# Tuning a minibinder against an Activator of Hsp90 ATPase homologue domain

Our target is the Activator of Hsp90 ATPase homologue 1/2-like C-terminal domain-containing protein from an unclassified Phenylobacterium.

Target sequence: MTAPTLTHGRFTLERFYPHAVERVFFAHADKDTLYRWRVSGEGFVVHSHELDFREGGREFSGFRYGDGPEMTFAAEYHVIIPNRRIVNTYRMTMGGEPLSVSLLTLDFLPEGGGARLLMTEQGAYFGDPAAVAGREEGMRELLGLLGAELDRTPA

Starting binder: KKRISSAEFLKIFFKELKKVLKRERKKGDKKAMKKALDELKEKMLRNYEFEGGIIKNNISLILEYEGRNP

Predicted structure:
């Protein structure tokens, strides 16, 4: 019996938003806002989304893409510095099988009248080694959706 | 290449995937299954264009999962 392939990966994404740092941070802290840009999407079926945004709190999402296998996202928040930093660990599953376990660090940096977000992920990824690059590309798309969410909400 | 919504892509993709899985599971040949799933992925991405990099990246994960599970 052979254990599933395991790949360790790390990447950092950086994005400027022409919005106050408090608004960029709020979009991670507010359940309804987070749901709109990070959890929901065209073609997604979301069964549940729970957020307890505090140190020691948890986030959970259960969902699927179309008629695909059931997926979960489960996180625990370890550090929350208001408007400055979020550190969580999270795991993802597909069909009940582990896909990944990650440490995620978000730094929110005021810059002019806007904000710069630094997102660093490092983790263990099971299955195809290309999953790390796929996660990075998916996270990059999510940061674009965050920008779109912020643009829709007047300052 | 035909432009469609992410929801339409997923609908077509899973309809075709069900057909491939039904056919190939009867054969019981894991190498043939992998080949058929790779061909399905290539065909779908060649024929359709849609916004949704997250979905595109997860198609490969879904196919890997379905291909190893009976």
């Amino acid at each position: 019996m052979t254990a599933p392939t395991l790949t360790h990966g790390r990447f950092t994404l950086e994005r400027f938003y022409p919005h106050a740092v408090e608004r960029v941070f709020f979009a991670h802290a507010d359940k309804d806002t987070l749901y709109r840009w990070r959890v929901s999407g065209e073609g997604f079926v979301v069964h549940s989304h729970e957020l307890d945004f505090r140190e020691g709190g948890r986030e959970f999402s259960g969902f699927r893409y179309g008629d695909g296998p059931e997926m979960t996202f489960a996180a625990e928040y370890h550090v929350i510095i208001p408007n400055r930093r979020i550190v969580n660990t999270y795991r993802m599953t597909m069909g009940g099988e582990p896909l990944s376990v990650s440490l995620l660090t978000l730094d929110f940096l005021p810059e002019g009248g806007g904000a710069r977000l630094l997102m660093t992920e490092q983790g263990a990824y099971f299955g195809d080694p290309a999953a790390v690059a796929g996660r990075e590309e998916g996270m990059r798309e999510l940061l674009g959706l965050l920008g779109a969410e912020l643009d829709r909400t007047p300052a | 290449k035909k432009r469609i919504s992410s929801a339409e892509f997923l609908k077509i993709f899973f309809k075709e995937l069900k057909k491939v899985l039904k056919r190939e599971r009867k054969k019981g040949d894991k190498k043939a299954m992998k080949k058929a799933l790779d061909e399905l992925k290539e065909k779908m991405l060649r024929n359709y264009e849609f916004e949704g990099g997250i979905i595109k990246n997860n198609i490969s994960l879904i196919l890997e999962y379905e291909g190893r599970n009976p």

Every structure and outcome here is a model's prediction, plausible but untested by experiment.

## 1. A7K/Y65F

We begin with binder Ala7, which rests against target Glu42, and binder Tyr65, which lies on target Pro69, Met94, Gly95 and Glu97. Applied to this binder, A7K/Y65F yields a tighter predicted binder, and we carry both swaps forward.

Phe65 keeps the same partners, Lys7 only grazes Glu42, and binder Asn58 loses its hydrogen bond to target Tyr65. These contacts don't explain the gain, though a positive charge near Glu42 may help.

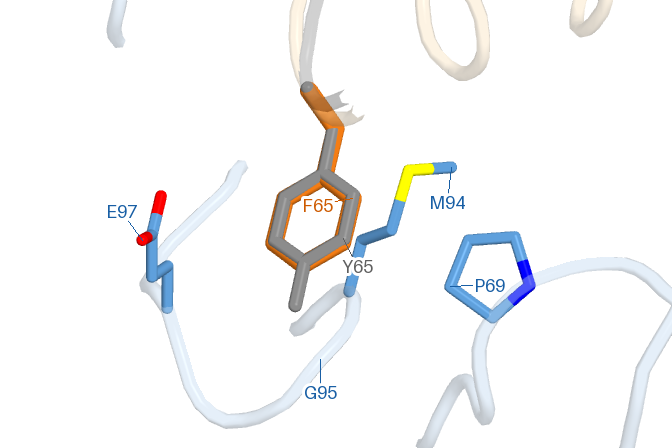
Y65F beside target Pro69, Met94, Gly95 and Glu97, with the old side chain gray, the new one orange and the target's residues blue. Throughout, dashed lines are the polar contacts of just the one model drawn; the description keeps to bonds found in a majority of the models.

## 2. K7R/F14L/I55V

Binder Lys7 grazes target Glu42, Phe14 covers the target from Tyr65 to Gly68, and Ile55 brushes target Tyr65. Predicted binding with K7R/F14L/I55V worsens, so we drop this mutant.

Arg7 forms a salt bridge with Glu42, and Val55 hardly reaches target Glu141. Leu14 retains only target Tyr65, so losing the broad ring may outweigh the new charge pairing.

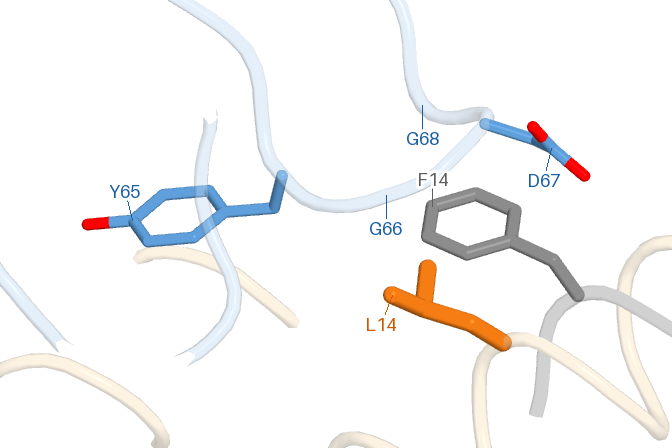
F14L with target Tyr65, Gly66, Asp67 and Gly68.

## 3. G53A/F65Y/E66Y

Let's talk about G53A/F65Y/E66Y. The backbone of binder Gly53 hydrogen-bonds to target Glu141, Phe65 lies on the target patch around Met94, and Glu66 skims target Pro69. This mutant is predicted to help binding, and it becomes the best design so far.

Ala53 keeps the bond and adds packing against target Glu137 and Glu141. The restored Tyr65 keeps its partners, while Tyr66 settles on Pro69. Binder Ser6 gains a hydrogen bond to target Glu42, and binder Ile54 loses one to Glu141. Alanine favors helices and aromatic rings pack well on proline, so either could contribute.

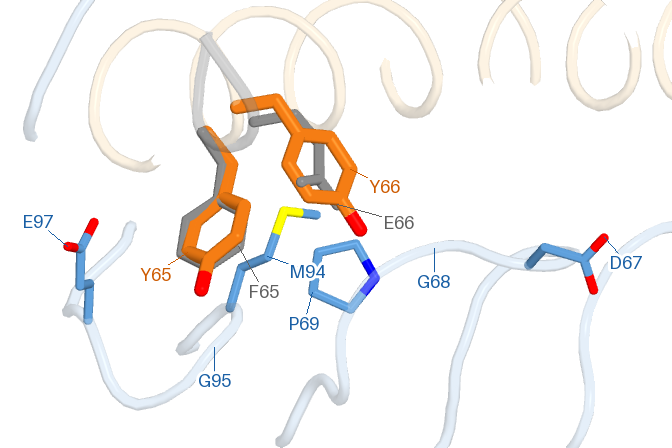
F65Y and E66Y near target Pro69, Met94, Gly95 and Glu97.

## 4. L10A/N57H/L61F

Binder Leu10 touches target Tyr65. On the binder's third helix, Asn57 meets target Gly134, and Leu61 meets target Met94 and Leu99. The predicted affinity class for L10A/N57H/L61F is compromised, and we set it aside.

Ala10 still reaches target Tyr65, His57 adds a hydrogen bond to target Glu137, and Phe61 extends to target Ala131. But binder Asn58 leaves target Tyr65, and binder Glu64 leaves target Gly127. Perhaps the larger side chains unsettle the helix.

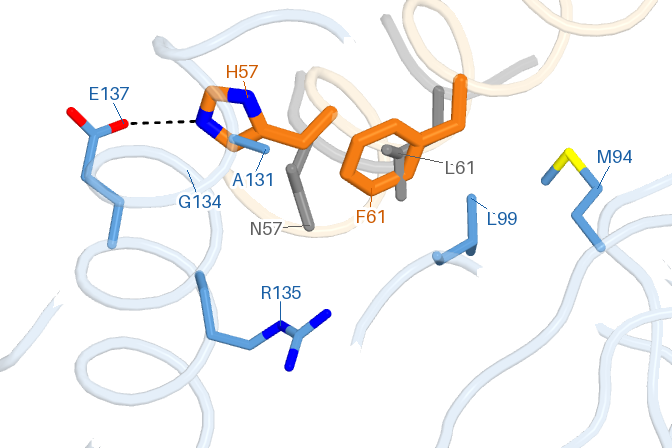
L61F and N57H among target Met94, Leu99, Ala131, Gly134 and Glu137.

## 5. S6K/K18R

Binder Ser6 hydrogen-bonds to target Glu42, while Lys18 has no lasting partner. With S6K/K18R, this binder is expected to grip the target about the same, so we keep the best design so far.

Lys6 leans on Glu42 and forms a salt bridge with target Glu141, and Arg18 forms another with target Asp67. Such pairs may earn little because water already satisfies exposed charges.

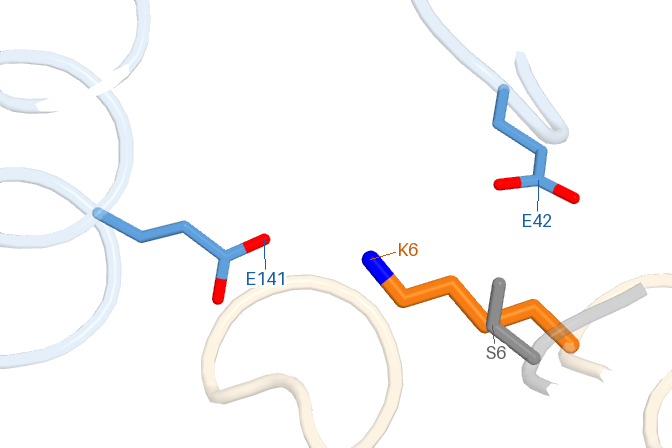
S6K with target Glu42 and Glu141.

## 6. I62V/R68H/N69D

Binder Ile62 sits against target Tyr65, Pro69 and Met94. Binder Arg68 and Asn69 hold target Glu97, by a salt bridge and a hydrogen bond respectively. I62V/R68H/N69D yields a looser binder in the model, and we leave it behind.

Val62 touches only target Gly68 and Pro69. Neither His68 nor Asp69 finds a steady partner, and binder Tyr65 also lets go of Glu97. Thinner hydrophobic packing and a more negative tail beside a glutamate are both plausible costs.

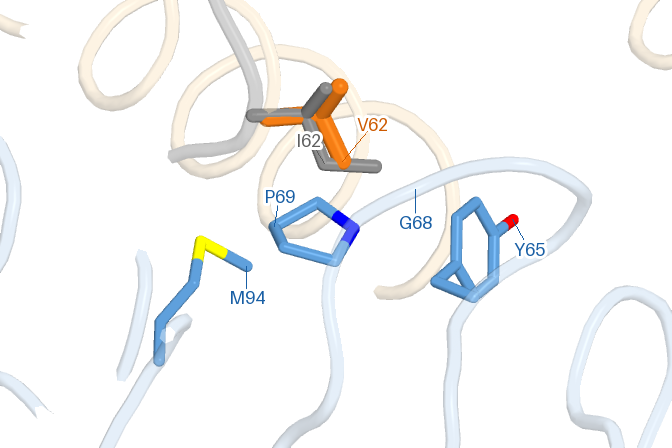
I62V with target Tyr65, Gly68, Pro69 and Met94.

## 7. N58S/I62L/Y66V

Here binder Asn58 rests on target Tyr65, Ile62 spans target Tyr65, Pro69 and Met94, and Tyr66 covers Pro69. Predicted binding with N58S/I62L/Y66V worsens sharply, and nothing is kept.

The model cannot place this mutant with confidence, so we have no new contacts to trust. Reshaping successive turns of one helix face may remove too much support at once.

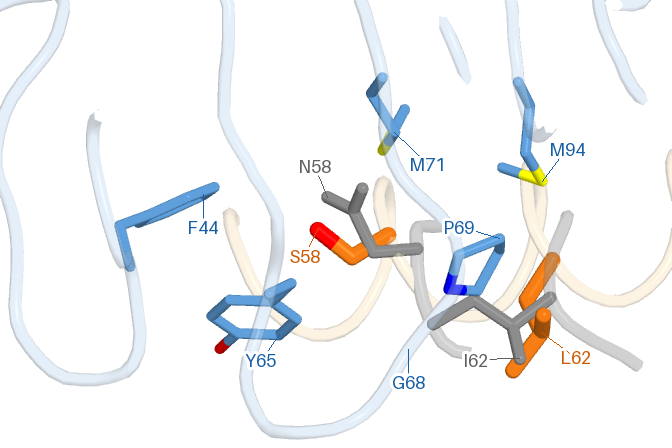
I62L and N58S near target Phe44, Tyr65, Pro69 and Met94.

## 8. S6K/K7S

Now consider S6K/K7S. Both old binder residues hydrogen-bond to target Glu42, Ser6 directly and Lys7 through a backbone bond. The swaps don't appreciably change predicted binding, and we pass on them.

Lys6 lies against Glu42, and Ser7 preserves the backbone bond. That bond evidently needs no lysine, though moving the positive charge next door may also compensate.

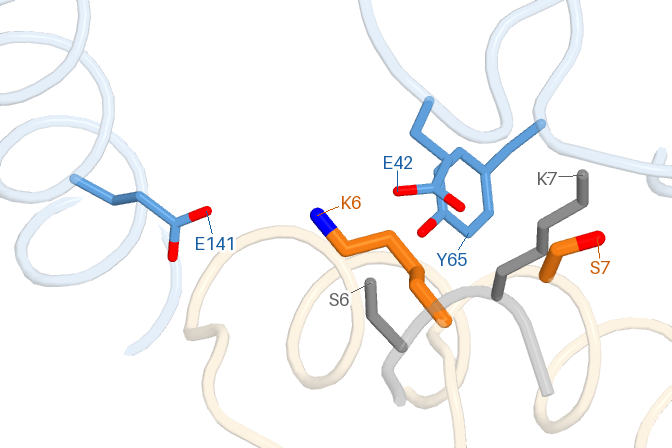
S6K and K7S near target Glu42, Tyr65 and Glu141.

## 9. G52K/Y66D

Binder Gly52, in the loop before the third helix, just brushes target Glu141, while Tyr66 lies on target Pro69. The predicted affinity class for G52K/Y66D is severely compromised, and we discard it.

No dependable pose emerges. The loop may need glycine's flexibility, and aspartate would be a poor cover for proline, but we cannot separate these effects.

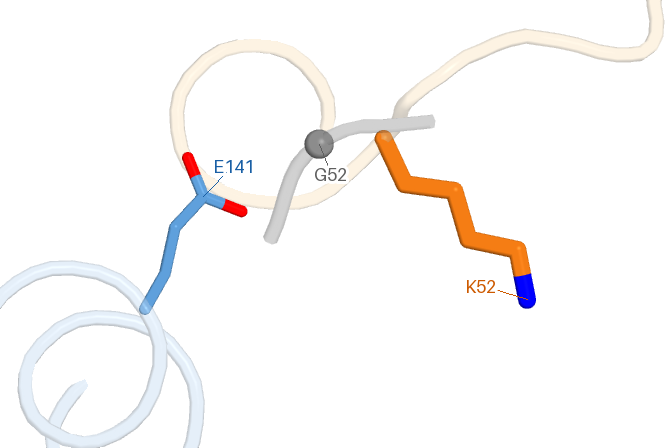
G52K beside target Glu141, with the mutant laid onto the earlier design's pose.

## 10. K7T/G52F

Binder Lys7 has its backbone bond to target Glu42, and Gly52 sits at the edge of target Glu141. With K7T/G52F, this binder is predicted to grip the target far worse, so neither swap stays.

Thr7 hydrogen-bonds to Glu42, and Phe52 reaches target Glu141 and Leu145. Yet binder Ile54 loses target Phe44, and binder Ile62 loses target Tyr65. Bulk in the loop may pull the third helix out of position.

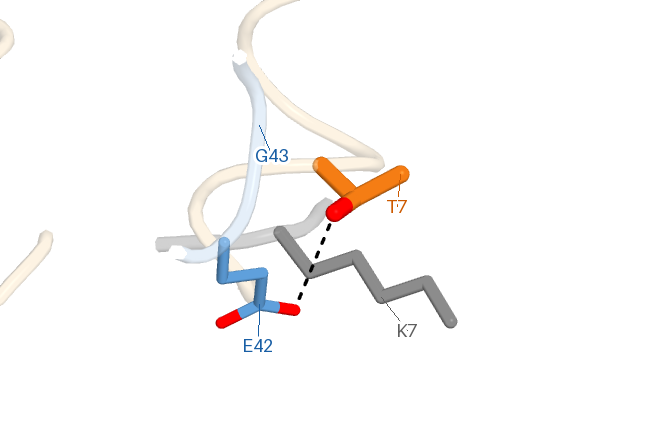
K7T with target Glu42 and Gly43.

## 11. N58W/I62L/E64W

Binder Asn58 and Ile62 both touch target Tyr65, with Ile62 also on target Pro69 and Met94. Binder Glu64 lies along target Gly127 and Asp128, hydrogen-bonding to the latter's backbone. N58W/I62L/E64W yields a looser predicted binder and is not carried forward.

Trp58 adds target Met71, and Trp64 shifts to target Glu97, Leu99, Phe126 and Gly127. Leu62 keeps only Pro69, binder Ile54 loses target Phe44, and the hydrogen bonds to target Glu42 disappear. The large rings seem to win contacts at the expense of the existing fit.

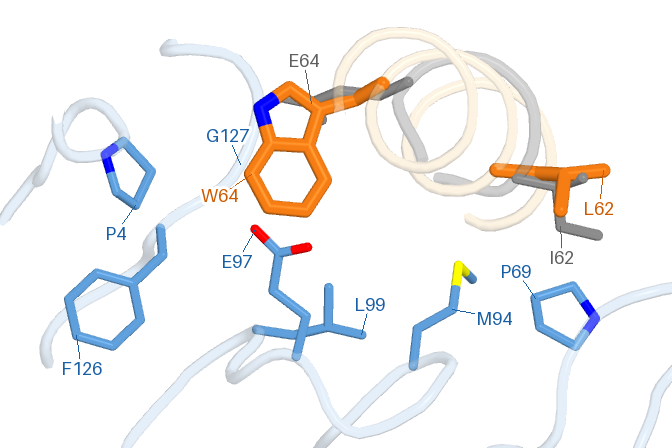
E64W and I62L near target Pro69, Met94, Glu97, Leu99, Phe126 and Gly127.

## 12. I54V/Y65D

Binder Ile54 nestles among target Phe44, Gly138, Glu141 and Leu142. Binder Tyr65 covers target Pro69, Met94, Gly95 and Glu97. Modelled binding with I54V/Y65D worsens greatly, and we reject the pair.

The model finds no convincing placement. Valine could underfill a hydrophobic pocket, while aspartate removes a ring and brings negative charge near Glu97. Either might be responsible.

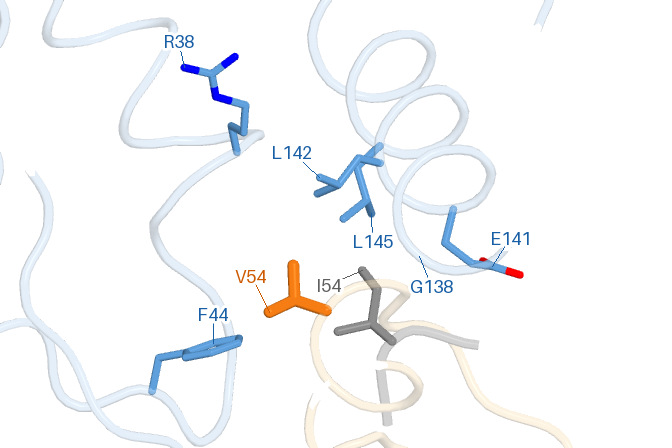
I54V among target Phe44, Gly138, Glu141 and Leu142.

## 13. N58W/E64K

Let's turn to N58W/E64K, where binder Asn58 touches target Tyr65, and Glu64 holds target Gly127 and Asp128. It hurts predicted binding badly, so the best design so far stands.

Trp58 reaches into a hydrophobic target cluster including Phe44, Phe63, Met71, Met92 and Leu99. Lys64 touches Asp128 but lacks the backbone bond. The new packing looks attractive and doesn't explain the result, though burying so large a ring could cause strain.

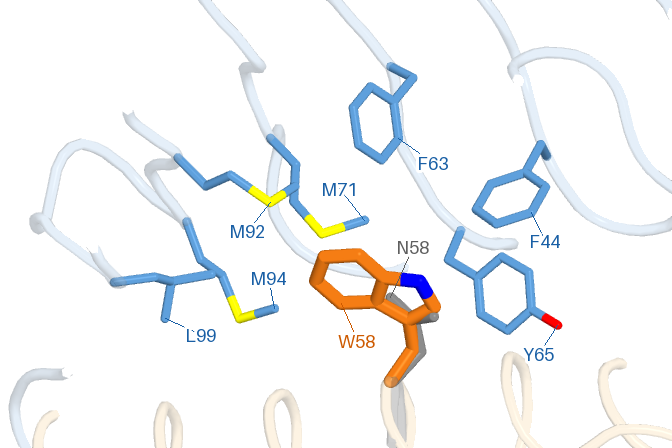
N58W among target Phe44, Phe63, Tyr65, Met71, Met92, Met94 and Leu99.

## 14. G52Y/L61F/R68K

Binder Gly52 skims target Glu141, Leu61 lies on target Met94 and Leu99, and Arg68 pairs with target Glu97. The computed affinity class for G52Y/L61F/R68K is heavily compromised, and we move on without it.

Tyr52 leans on Glu141, Phe61 trades Leu99 for target Ala131, and Lys68 loses the salt bridge, only grazing target Gly127. Binder Ile54 also leaves target Gly138, and binder Tyr65 leaves Glu97. The third helix appears less well seated at both ends.

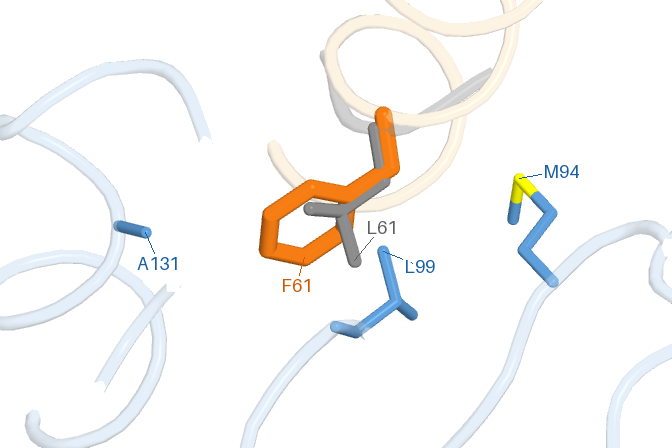
L61F with target Met94, Leu99 and Ala131.

## 15. L10Q/E64M

Binder Leu10 rests on target Tyr65, and Glu64 lies on target Gly127 and Asp128, with its bond to the Asp128 backbone. With L10Q/E64M, this binder is predicted to grip about as well as before, and we don't adopt it.

Gln10 keeps target Tyr65, adds target Gly43 and Gly66, and hydrogen-bonds to the Gly43 backbone. Met64 keeps the packing without the hydrogen bond. That bond looks dispensable, unless gains elsewhere mask its loss.

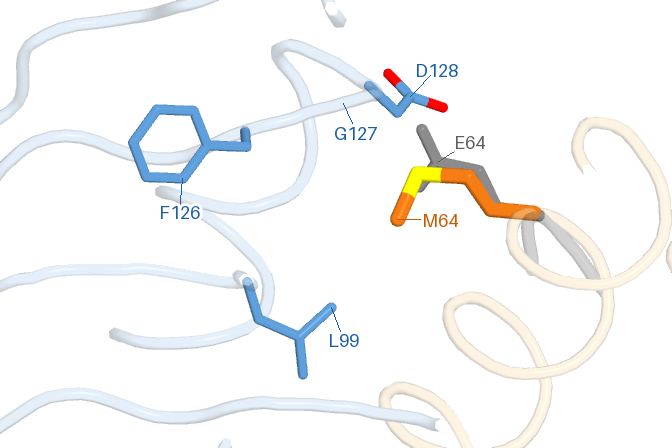
E64M near target Leu99, Phe126, Gly127 and Asp128.

## 16. S6R/A53I/I55M

Binder Ser6 bonds to target Glu42, Ala53 fits against target Glu137 and Glu141, and Ile55 brushes target Tyr65. S6R/A53I/I55M yields a looser binder by prediction, so we drop it.

Arg6 forms a salt bridge with Glu141, and Met55 settles on target Tyr65. Ile53 keeps the backbone bond to Glu141 but packs only against Glu137. Farther along, binder Glu64 releases target Gly127 and Asp128, suggesting that bulk at the helix's start displaces its other end.

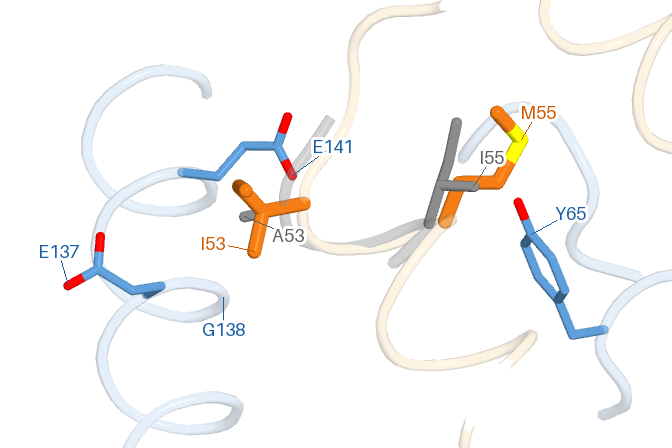
A53I and I55M near target Tyr65, Glu137, Gly138 and Glu141.

## 17. F14M/G52H/N58G

Binder Phe14 covers target Tyr65, Gly66 and Asp67, Gly52 skims target Glu141, and Asn58 touches target Tyr65. Predicted binding with F14M/G52H/N58G worsens, and we keep none of the swaps.

His52 hydrogen-bonds to Glu141, but Met14 slides to target Asp67 and Gly68, and Gly58 scarcely reaches target Tyr65. Weaker packing on that tyrosine is a plausible cost, as are moving glycine into a helix and taking it out of the loop.

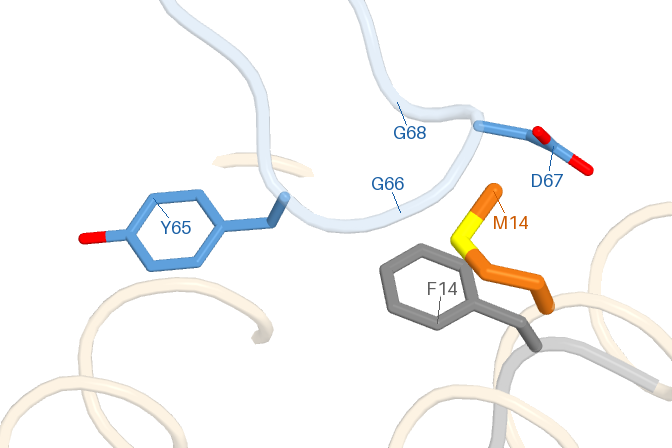
F14M with target Tyr65, Gly66, Asp67 and Gly68.

## What this target wants

The overall best design is mutant 3, which differs from the start by A7K/G53A/E66Y. It is predicted to bind far better, with a confidently modelled interface.

Final binder: KKRISSKEFLKIFFKELKKVLKRERKKGDKKAMKKALDELKEKMLRNYEFEGAIIKNNISLILEYYGRNP

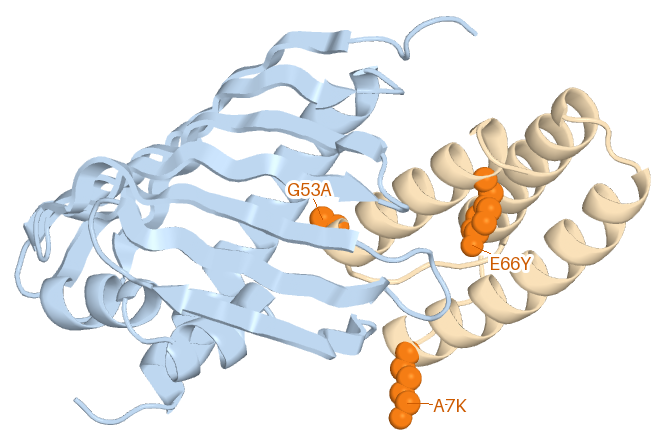
The final complex, with the target pale blue, the binder pale orange and the side chains that differ from the start as orange spheres.

Because the swaps came in groups, our lessons about single positions are inferences. The predictions favor a closely fitted third helix. Binder Ile54 fills the pocket by target Phe44 and Leu142, while Leu61 and Ile62 bring medium hydrophobic side chains to target Met94. Aromatic rings at binder positions 65 and 66 cover target Pro69, with either tyrosine or phenylalanine serving at 65. Binder Arg68 and Asn69 supply polar partners for target Glu97.

On the first helix, the predictions favor binder Phe14 across the target stretch from Tyr65 to Asp67. Binder positions 6, 7 and 10 accept some polar alternatives, and position 64 accepts methionine, without clear gain.

They also favor keeping binder Gly52, a small Ala53 and the modest Asn58, since every mutant that replaced one of these fared worse. The things to avoid appear to be extra bulk at 52, 58 or 61, trimming the main hydrophobic contacts, and aspartate near target Pro69 or Glu97. In these models, a new salt bridge or a larger contact patch seldom makes up for disturbing the fit of the third helix.